Recognition of a DUF416 domain-containing protein by a minibinder

The site on this DUF416 domain-containing protein poses a mixed chemical problem. Aromatic and aliphatic side chains lie among threonines and acidic residues, so a partner must cover nonpolar surface while accommodating polar groups that would otherwise face water. The partner here is a helical minibinder of 92 residues. All structures and binding effects that follow are inferred by computation, and none has been measured.

Target sequence: MTKRGFHERLQALSLSRQQAFMAALTERMLPNYALYNDTTGQGDPGGIRAILDLVWEQLLVKGAKIDFERQVEKLAEMEPPAEDDSFGARRATDAVVAISAILDTLRGEAPDAVLEVSRVSRAAVRAFIELTEGEEDGETLARMVKQHPLMEDENDFQDAVLEGVEGDFQREDIKALRKLGRNGGISNLGLTLD

Starting binder sequence: SQKLKELAQELIELAKEALEEVKEEGDEDAEEIIKALEQLIDVAKKVKNGELTPEESVLKLVRSIFMLGPFMPDNVELLDQIIEVIRESNRQ

The predicted pose of the binder on its target:
Amino acid sequence: MTKRGFHERLQALSLSRQQAFMAALTERMLPNYALYNDTTGQGDPGGIRAILDLVWEQLLVKGAKIDFERQVEKLAEMEPPAEDDSFGARRATDAVVAISAILDTLRGEAPDAVLEVSRVSRAAVRAFIELTEGEEDGETLARMVKQHPLMEDENDFQDAVLEGVEGDFQREDIKALRKLGRNGGISNLGLTLD
Amino acid sequence: SQKLKELAQELIELAKEALEEVKEEGDEDAEEIIKALEQLIDVAKKVKNGELTPEESVLKLVRSIFMLGPFMPDNVELLDQIIEVIRESNRQ
């Protein structure tokens, strides 16, 4: 199956459906952030959770009055230290970038945000495959990544989320989407705190 | 696999060397680094002894990368050896 139209389908979603898509993907990246915090003491997993929960509340409750400018200010304090360029710090930064993209859509126009979050999640999976499989040249690595079970899982997940928000998308569907994104605490890389 | 056992043994030795250096220096973060290195040594011994599945070995060693990357970014030899054991575990 070609991936033609996936990006077009994302961009065709209403704003709230784009936000739901991004929130679900962000849920699946949060265990990486939590692992970074658990191992380094850096970041604020409770703070990240609180911001994402406000995003879900905005999607569930008509007329919710949430100060997203304040949430942007809080998010800035939750980034990994700038000098930390480790693999774990980059994975924690993915979650921050994803939440920042959602907040941008809540504060004003951010037409590329949904594509950015989709790309961030896939890039993290690619980086993990490169870390754990190693030394292949670019052509061999690209084929290996494309066929890797973890990348297949990522693409299946993003397809399932997109299908979930394209159809008859009701309040009950938002809670199911959040549960799908949380994935029992297992991240897009297959990592968990446990 | 004999290659995996050899790589895991080298990892144990590098981690023990790093552990001794951290204990001698007594830096501000020493207790956290010591704990991380002791956990790494425990995982590497289990890998060497065949006590973990390949998947378990990969995930536990990736956790060591999360932990040690920020605290010991300049110990490239140790970090590279963790990665080599990860990659060999994936080939099993």
């Amino acid at each position: 199956m070609t991936k033609r139209g996936f990006h077009e389908r994302l961009q065709a979603l209403s704003l709230s459906r784009q936000q739901a898509f991004m929130a679900a993907l962000t849920e699946r990246m949060l265990p990486n952030y939590a692992l970074y915090n658990d191992t380094t003491g850096q970041g604020d997993p409770g703070g990240i959770r609180a911001i994402l929960d406000l995003v879900w509340e905005q999607l569930l409750v008509k007329g919710a009055k949430i100060d997203f400018e304040r949430q942007v200010e809080k998010l800035a304090e939750m980034e990994p230290p700038a000098e930390d360029d480790s693999f774990g710090a980059r994975r924690a930064t993915d979650a921050v970038v994803a939440i920042s993209a959602i907040l941008d859509t809540l504060r004003g126009e951010a037409p590329d945000a949904v594509l950015e979050v989709s790309r961030v999640s896939r890039a993290a999976v690619r980086a993990f495959i490169e870390l754990t499989e190693g030394e292949e040249d670019g052509e061999t690595l690209a084929r290996m990544v494309k066929q890797h079970p973890l990348m297949e899982d990522e693409n299946d997940f993003q397809d399932a989320v997109l299908e979930g928000v394209e159809g008859d998308f009701q309040r009950e569907d938002i809670k199911a989407l959040r549960k799908l994104g949380r994935n029992g605490g297992i991240s897009n890389l297959g990592l968990t705190l446990d | 696999s004999q290659k995996l056992k050899e790589l895991a043994q080298e990892l144990i030795e590098l981690a023990k060397e790093a552990l001794e250096e951290v204990k001698e220096e007594g830096d501000e973060d020493a207790e956290e680094i010591i704990k991380a290195l002791e956990q790494l040594i425990d995982v590497a011994k289990k890998v060497k002894n065949g006590e973990l599945t390949p998947e378990e070995s990969v995930l536990k060693l990736v956790r060591s990368i999360f932990m040690l990357g920020p605290f010991m970014p300049d110990n490239v030899e140790l970090l590279d050896q963790i990665i080599e054991v990860i990659r060999e575990s994936n080939r099993q």

Each trial makes one substitution in the incumbent, the best binder so far, and is judged against it.

Trial 1 changes Q to E at position 39, in binder helix 2, where the glutamine has no lasting contact with the target. Predicted affinity is higher, and the variant becomes the incumbent. The glutamate also stays clear of the target, so contacts do not explain the gain.

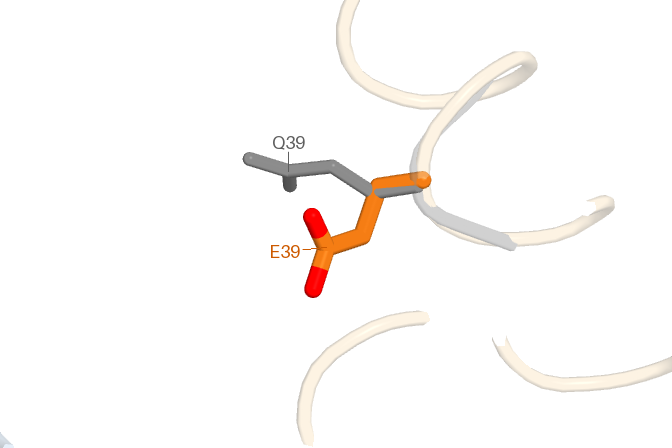
Q to E at position 39, with the old side chain gray and the new one orange; target residues, blue in close-ups, are too distant to appear. Throughout, dashed lines are the polar contacts of just the one model drawn; the description keeps to bonds found in a majority of the models.

Trial 2 changes R to S at position 63, in helix 3. The arginine lies against target L35 and T39 and forms a salt bridge with D38. Computed binding goes down sharply, and the arginine stays. No reliable bound arrangement emerges, plausibly because serine has neither the charge to pair with D38 nor the length to cover its neighbours.

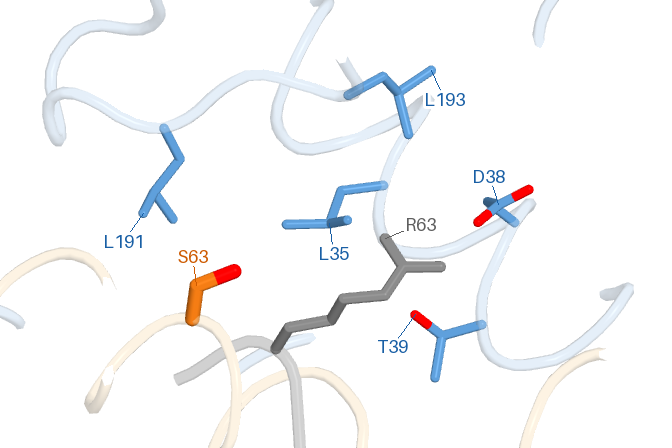
R to S at position 63, beside target L35, D38 and T39.

Trial 3 substitutes F to Q at position 66, also in helix 3. The phenylalanine nestles among target L35, Y36, T39, F87, G88, R91 and L191. The substitution is predicted to be severely damaging and is dropped. The variant cannot be placed with confidence; a flexible polar amide is probably a poor filling for this largely nonpolar pocket.

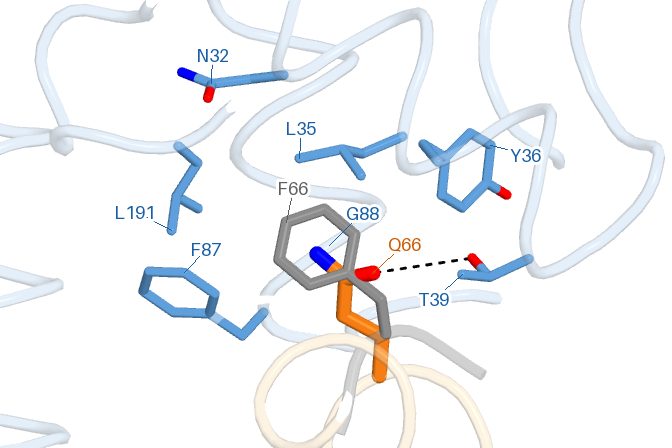
F to Q at position 66, among target L35, Y36, F87 and L191.

Trial 4 changes N to D at position 90, in helix 4, where the asparagine hydrogen-bonds to target E133 and the backbone of T132. Predicted affinity is far lower, and the incumbent stands. The binding geometry becomes uncertain. Aspartate is similar in shape, but it cannot donate hydrogen bonds as the amide does, and it likely repels E133.

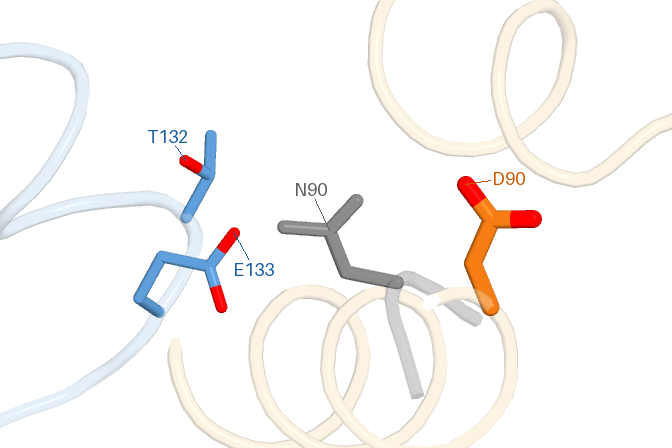
N to D at position 90, overlaid on the incumbent's pose near target T132 and E133.

Trial 5 changes R to I at position 87. This helix 4 arginine hydrogen-bonds to the backbone of target E130 and L131 and rests against T132, E133 and G134, where a target helix ends. The variant is predicted to bind much more weakly and is set aside. It has no dependable pose, perhaps because isoleucine offers nothing to the carbonyl oxygens typically exposed at the end of a helix.

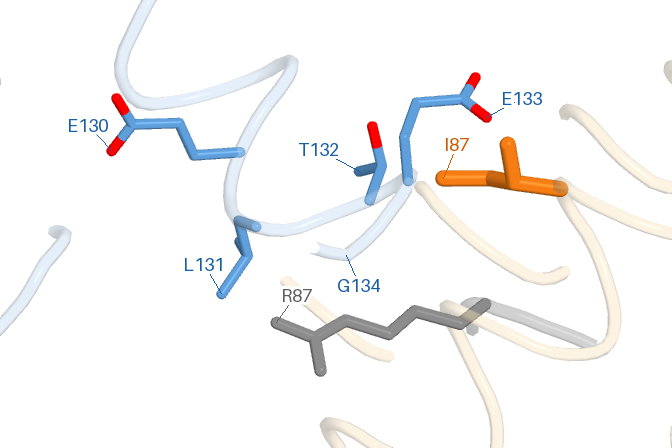
R to I at position 87, overlaid on the incumbent's pose beside target E130 to G134.

Trial 6 substitutes I to E at position 83, where the helix 4 isoleucine touches target L131. This is expected to reduce affinity and is not kept. Glutamate still reaches L131, but binder R87 loses its hydrogen bond to the target E130 backbone. A carboxylate probably suits the leucine poorly and may also draw the arginine out of place.

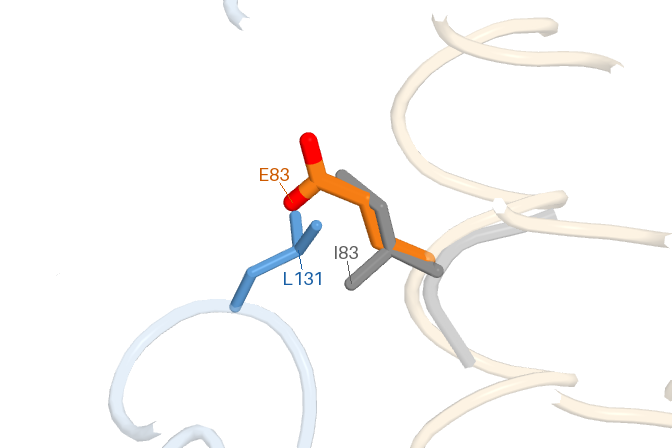
I to E at position 83, next to target L131.

Trial 7 changes R to Y at position 63, replacing the side chain that meets target L35, D38 and T39. Computed binding falls steeply, so the arginine remains. The modelled complex is too uncertain to interpret, but a bulky neutral ring apparently cannot stand in for a flexible cation.

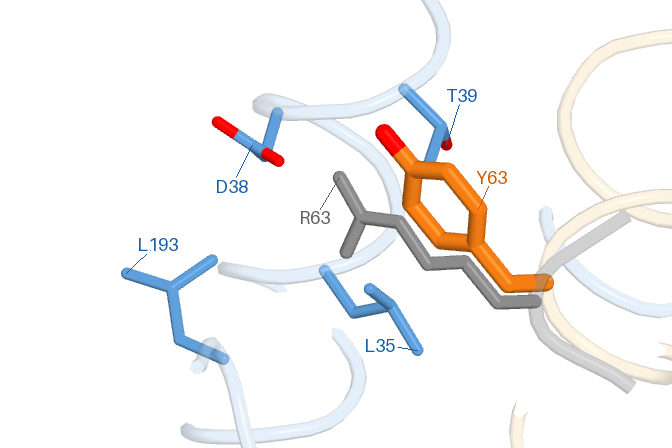
R to Y at position 63, superimposed on the incumbent's pose with target L35, D38 and T39.

Trial 8 changes E to Q at position 32, a helix 2 site that makes no persistent contact with the target. The substitution is predicted to be advantageous and joins E39 in the new incumbent. The glutamine likewise finds no steady partner. Removing a negative charge might help against an acidic site, but trial 1 gains by adding one, so the cause remains open.

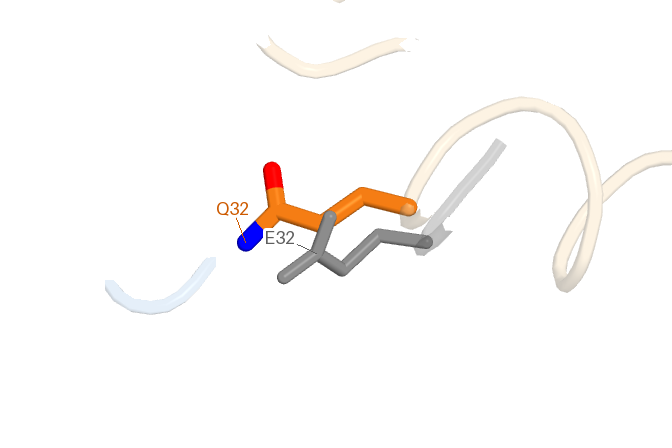
E to Q at position 32, with no target residue near enough to show.

Trial 9 substitutes R to N at position 87, where the arginine bonds to the backbone of target E130 and L131. Predicted affinity is much lower, and the incumbent holds. No convincing pose results. Asparagine can donate hydrogen bonds, but it is uncharged and probably too short to deliver them here.

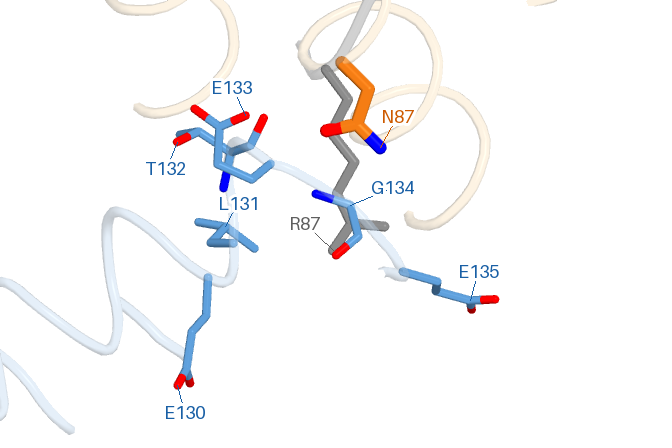
R to N at position 87, beside target E130 to E135.

Trial 10 changes F to Y at position 66, adding a hydroxyl to the ring enclosed by target L35, Y36, F87 and their neighbours. This is expected to reduce affinity greatly, and phenylalanine is retained. The variant's placement is unreliable. Together with the glutamine result, this suggests a pocket with little tolerance for a polar group, even one carried on an aromatic ring.

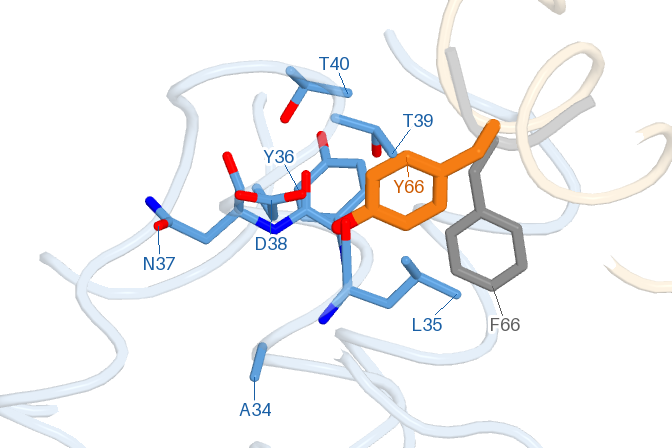
F to Y at position 66, laid onto the incumbent's pose near target L35, Y36 and T39.

Trial 11 changes R to H at position 87, where the arginine spans target E130 to G134. Computed binding goes far down, and the variant is discarded. Histidine keeps the hydrogen bond to the L131 backbone and touches T132 and G134, but it loses E130 and E133. Elsewhere, binder R63 and F66 part from target T39, and binder N90 loses its bond to E133. New contacts form from binder V58 to target T132 and from binder L59 to target F128 and L191. The shorter side chain seems to let the binder shift into a poorer fit.

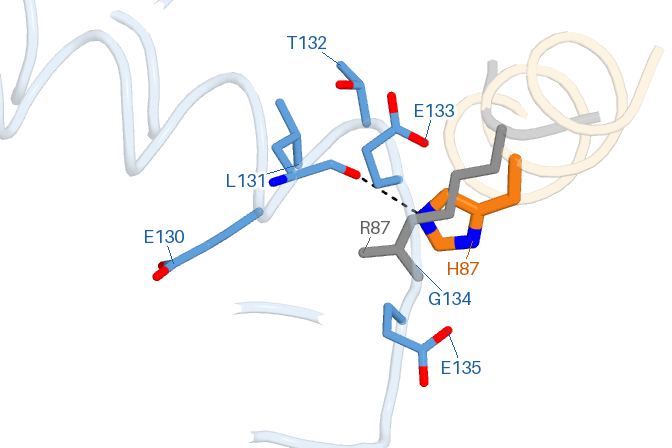
R to H at position 87, with target E130 to E135.

Trial 12 substitutes R to L at position 87, exchanging the partner of the target E130 and L131 backbone for a hydrocarbon. The change is predicted to be highly damaging and is not adopted. As with isoleucine, no trustworthy complex forms, which suggests that nonpolar contact alone is insufficient.

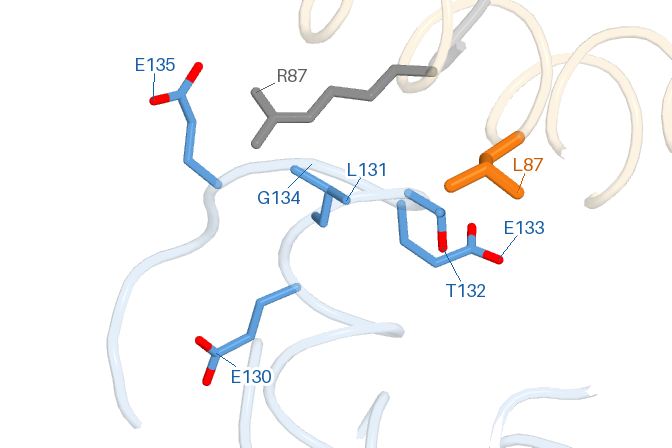
R to L at position 87, overlaid on the incumbent's pose beside target E130 to E135.

Trial 13 changes R to F at position 87, putting a ring where the arginine lies along target T132, E133 and G134. Predicted affinity is far lower, leaving the incumbent in place. The pose is unresolved; presumably a broad flat surface cannot make up for the missing hydrogen bonds and charge.

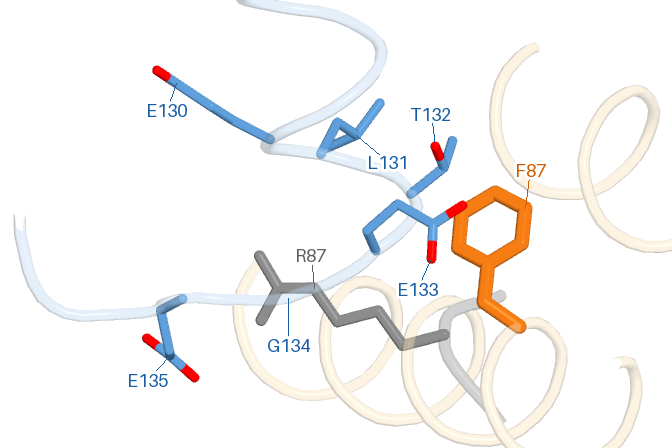
R to F at position 87, superimposed on the incumbent's pose near target E130 to E135.

Trial 14 changes R to M at position 87, again replacing the side chain that reaches target E130 and L131. The variant is predicted to bind far more weakly, and arginine is kept. Its position on the target is poorly defined. Methionine is long and flexible, so the loss points to the importance of arginine's guanidinium tip.

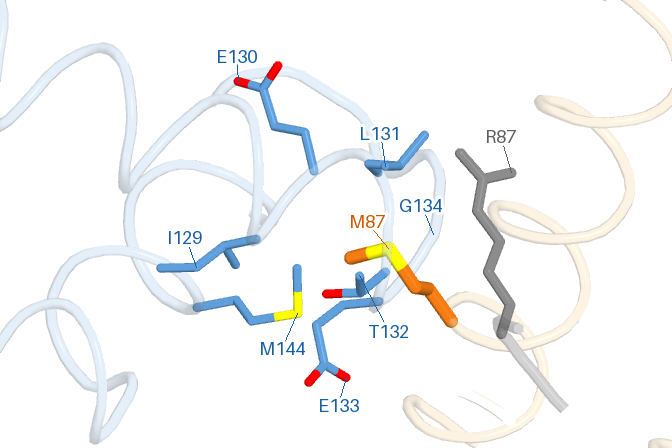
R to M at position 87, laid onto the incumbent's pose with target I129 to G134 and M144.

Trial 15 substitutes R to N at position 63, where the arginine pairs with target D38 and covers L35 and T39. Computed binding drops heavily, and the incumbent is unchanged. There is no clear docking arrangement. Like serine and tyrosine, asparagine is polar but neutral, so the lost salt bridge is a likely common cause.

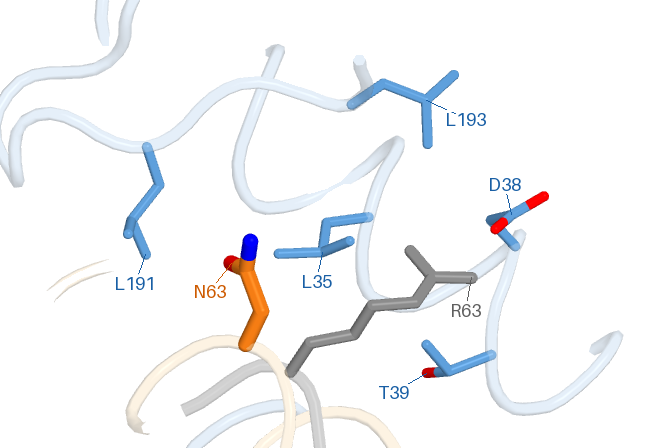
R to N at position 63, near target L35, D38 and T39.

Trial 16 changes P to H at position 70, in helix 3, where the proline sits against target T40, D84 and S86. The substitution is expected to enhance affinity and passes into the incumbent. Histidine keeps contact with T40 and D84, trades S86 for Q42, and forms a hydrogen bond to D84. That bond, which proline cannot donate, probably contributes to the gain.

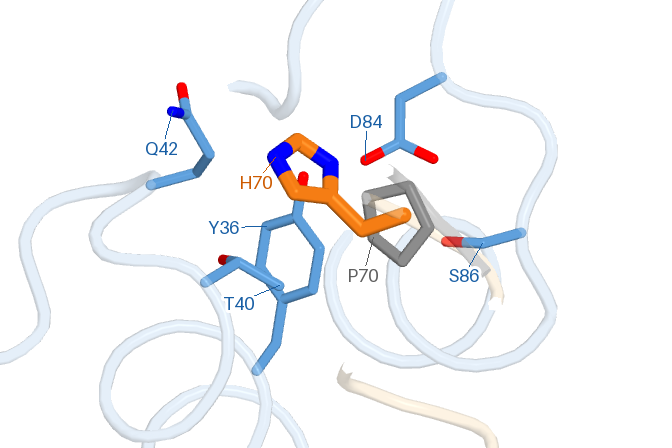
P to H at position 70, among target T40, Q42, D84 and S86.

Trial 17 changes R to Y at position 91, where the binder's helix 4 arginine only grazes target E133. The substitution is predicted to be tolerated, with essentially no change, and the incumbent stays. Tyrosine makes no sustained contact, consistent with a peripheral position that contributes little.

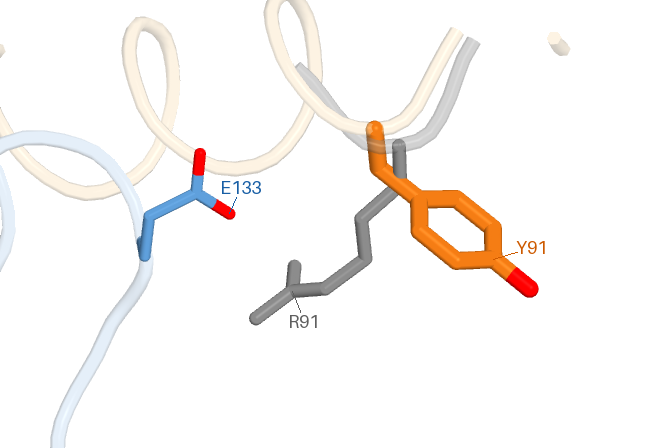
R to Y at position 91, near target E133.

The best design overall carries Q to E at position 39, E to Q at position 32 and P to H at position 70. Its predicted affinity is far higher than that of the starting binder, and its interface is modelled with confidence.

Final binder sequence: SQKLKELAQELIELAKEALEEVKEEGDEDAEQIIKALEELIDVAKKVKNGELTPEESVLKLVRSIFMLGHFMPDNVELLDQIIEVIRESNRQ

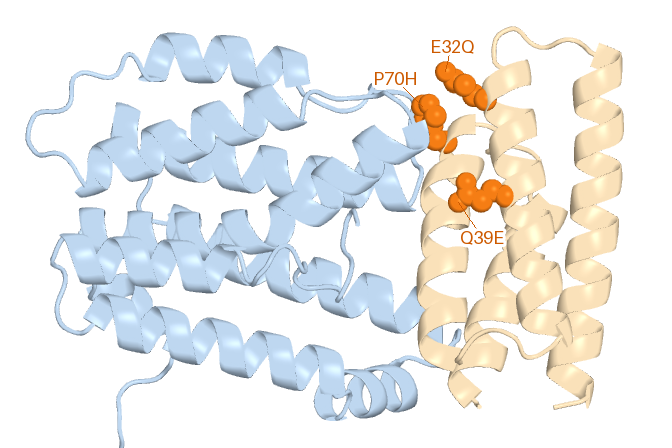
The final complex, with the target pale blue, the binder pale orange and the side chains that differ from the start as orange spheres.

The predictions favor a binder that sets a nonpolar anchor among well-placed hydrogen-bond donors. On helix 3, this means phenylalanine at position 66 for the pocket around target L35, Y36 and F87, arginine at 63 for target D38, and histidine at 70 for target D84. On helix 4, it means arginine at 87 and asparagine at 90 for the end of the target helix at E130 to E133, with nonpolar isoleucine at 83 against target L131. Binder V62, M67, F71 and I86 add further packing, though no trial varies them. Away from the interface, binder Q32 and E39 are favored for reasons the contacts do not reveal. The changes to avoid are a polar group at position 66, an acid at 83 or 90, and the loss of either arginine at 63 or 87, where every replacement tried greatly lowers predicted affinity.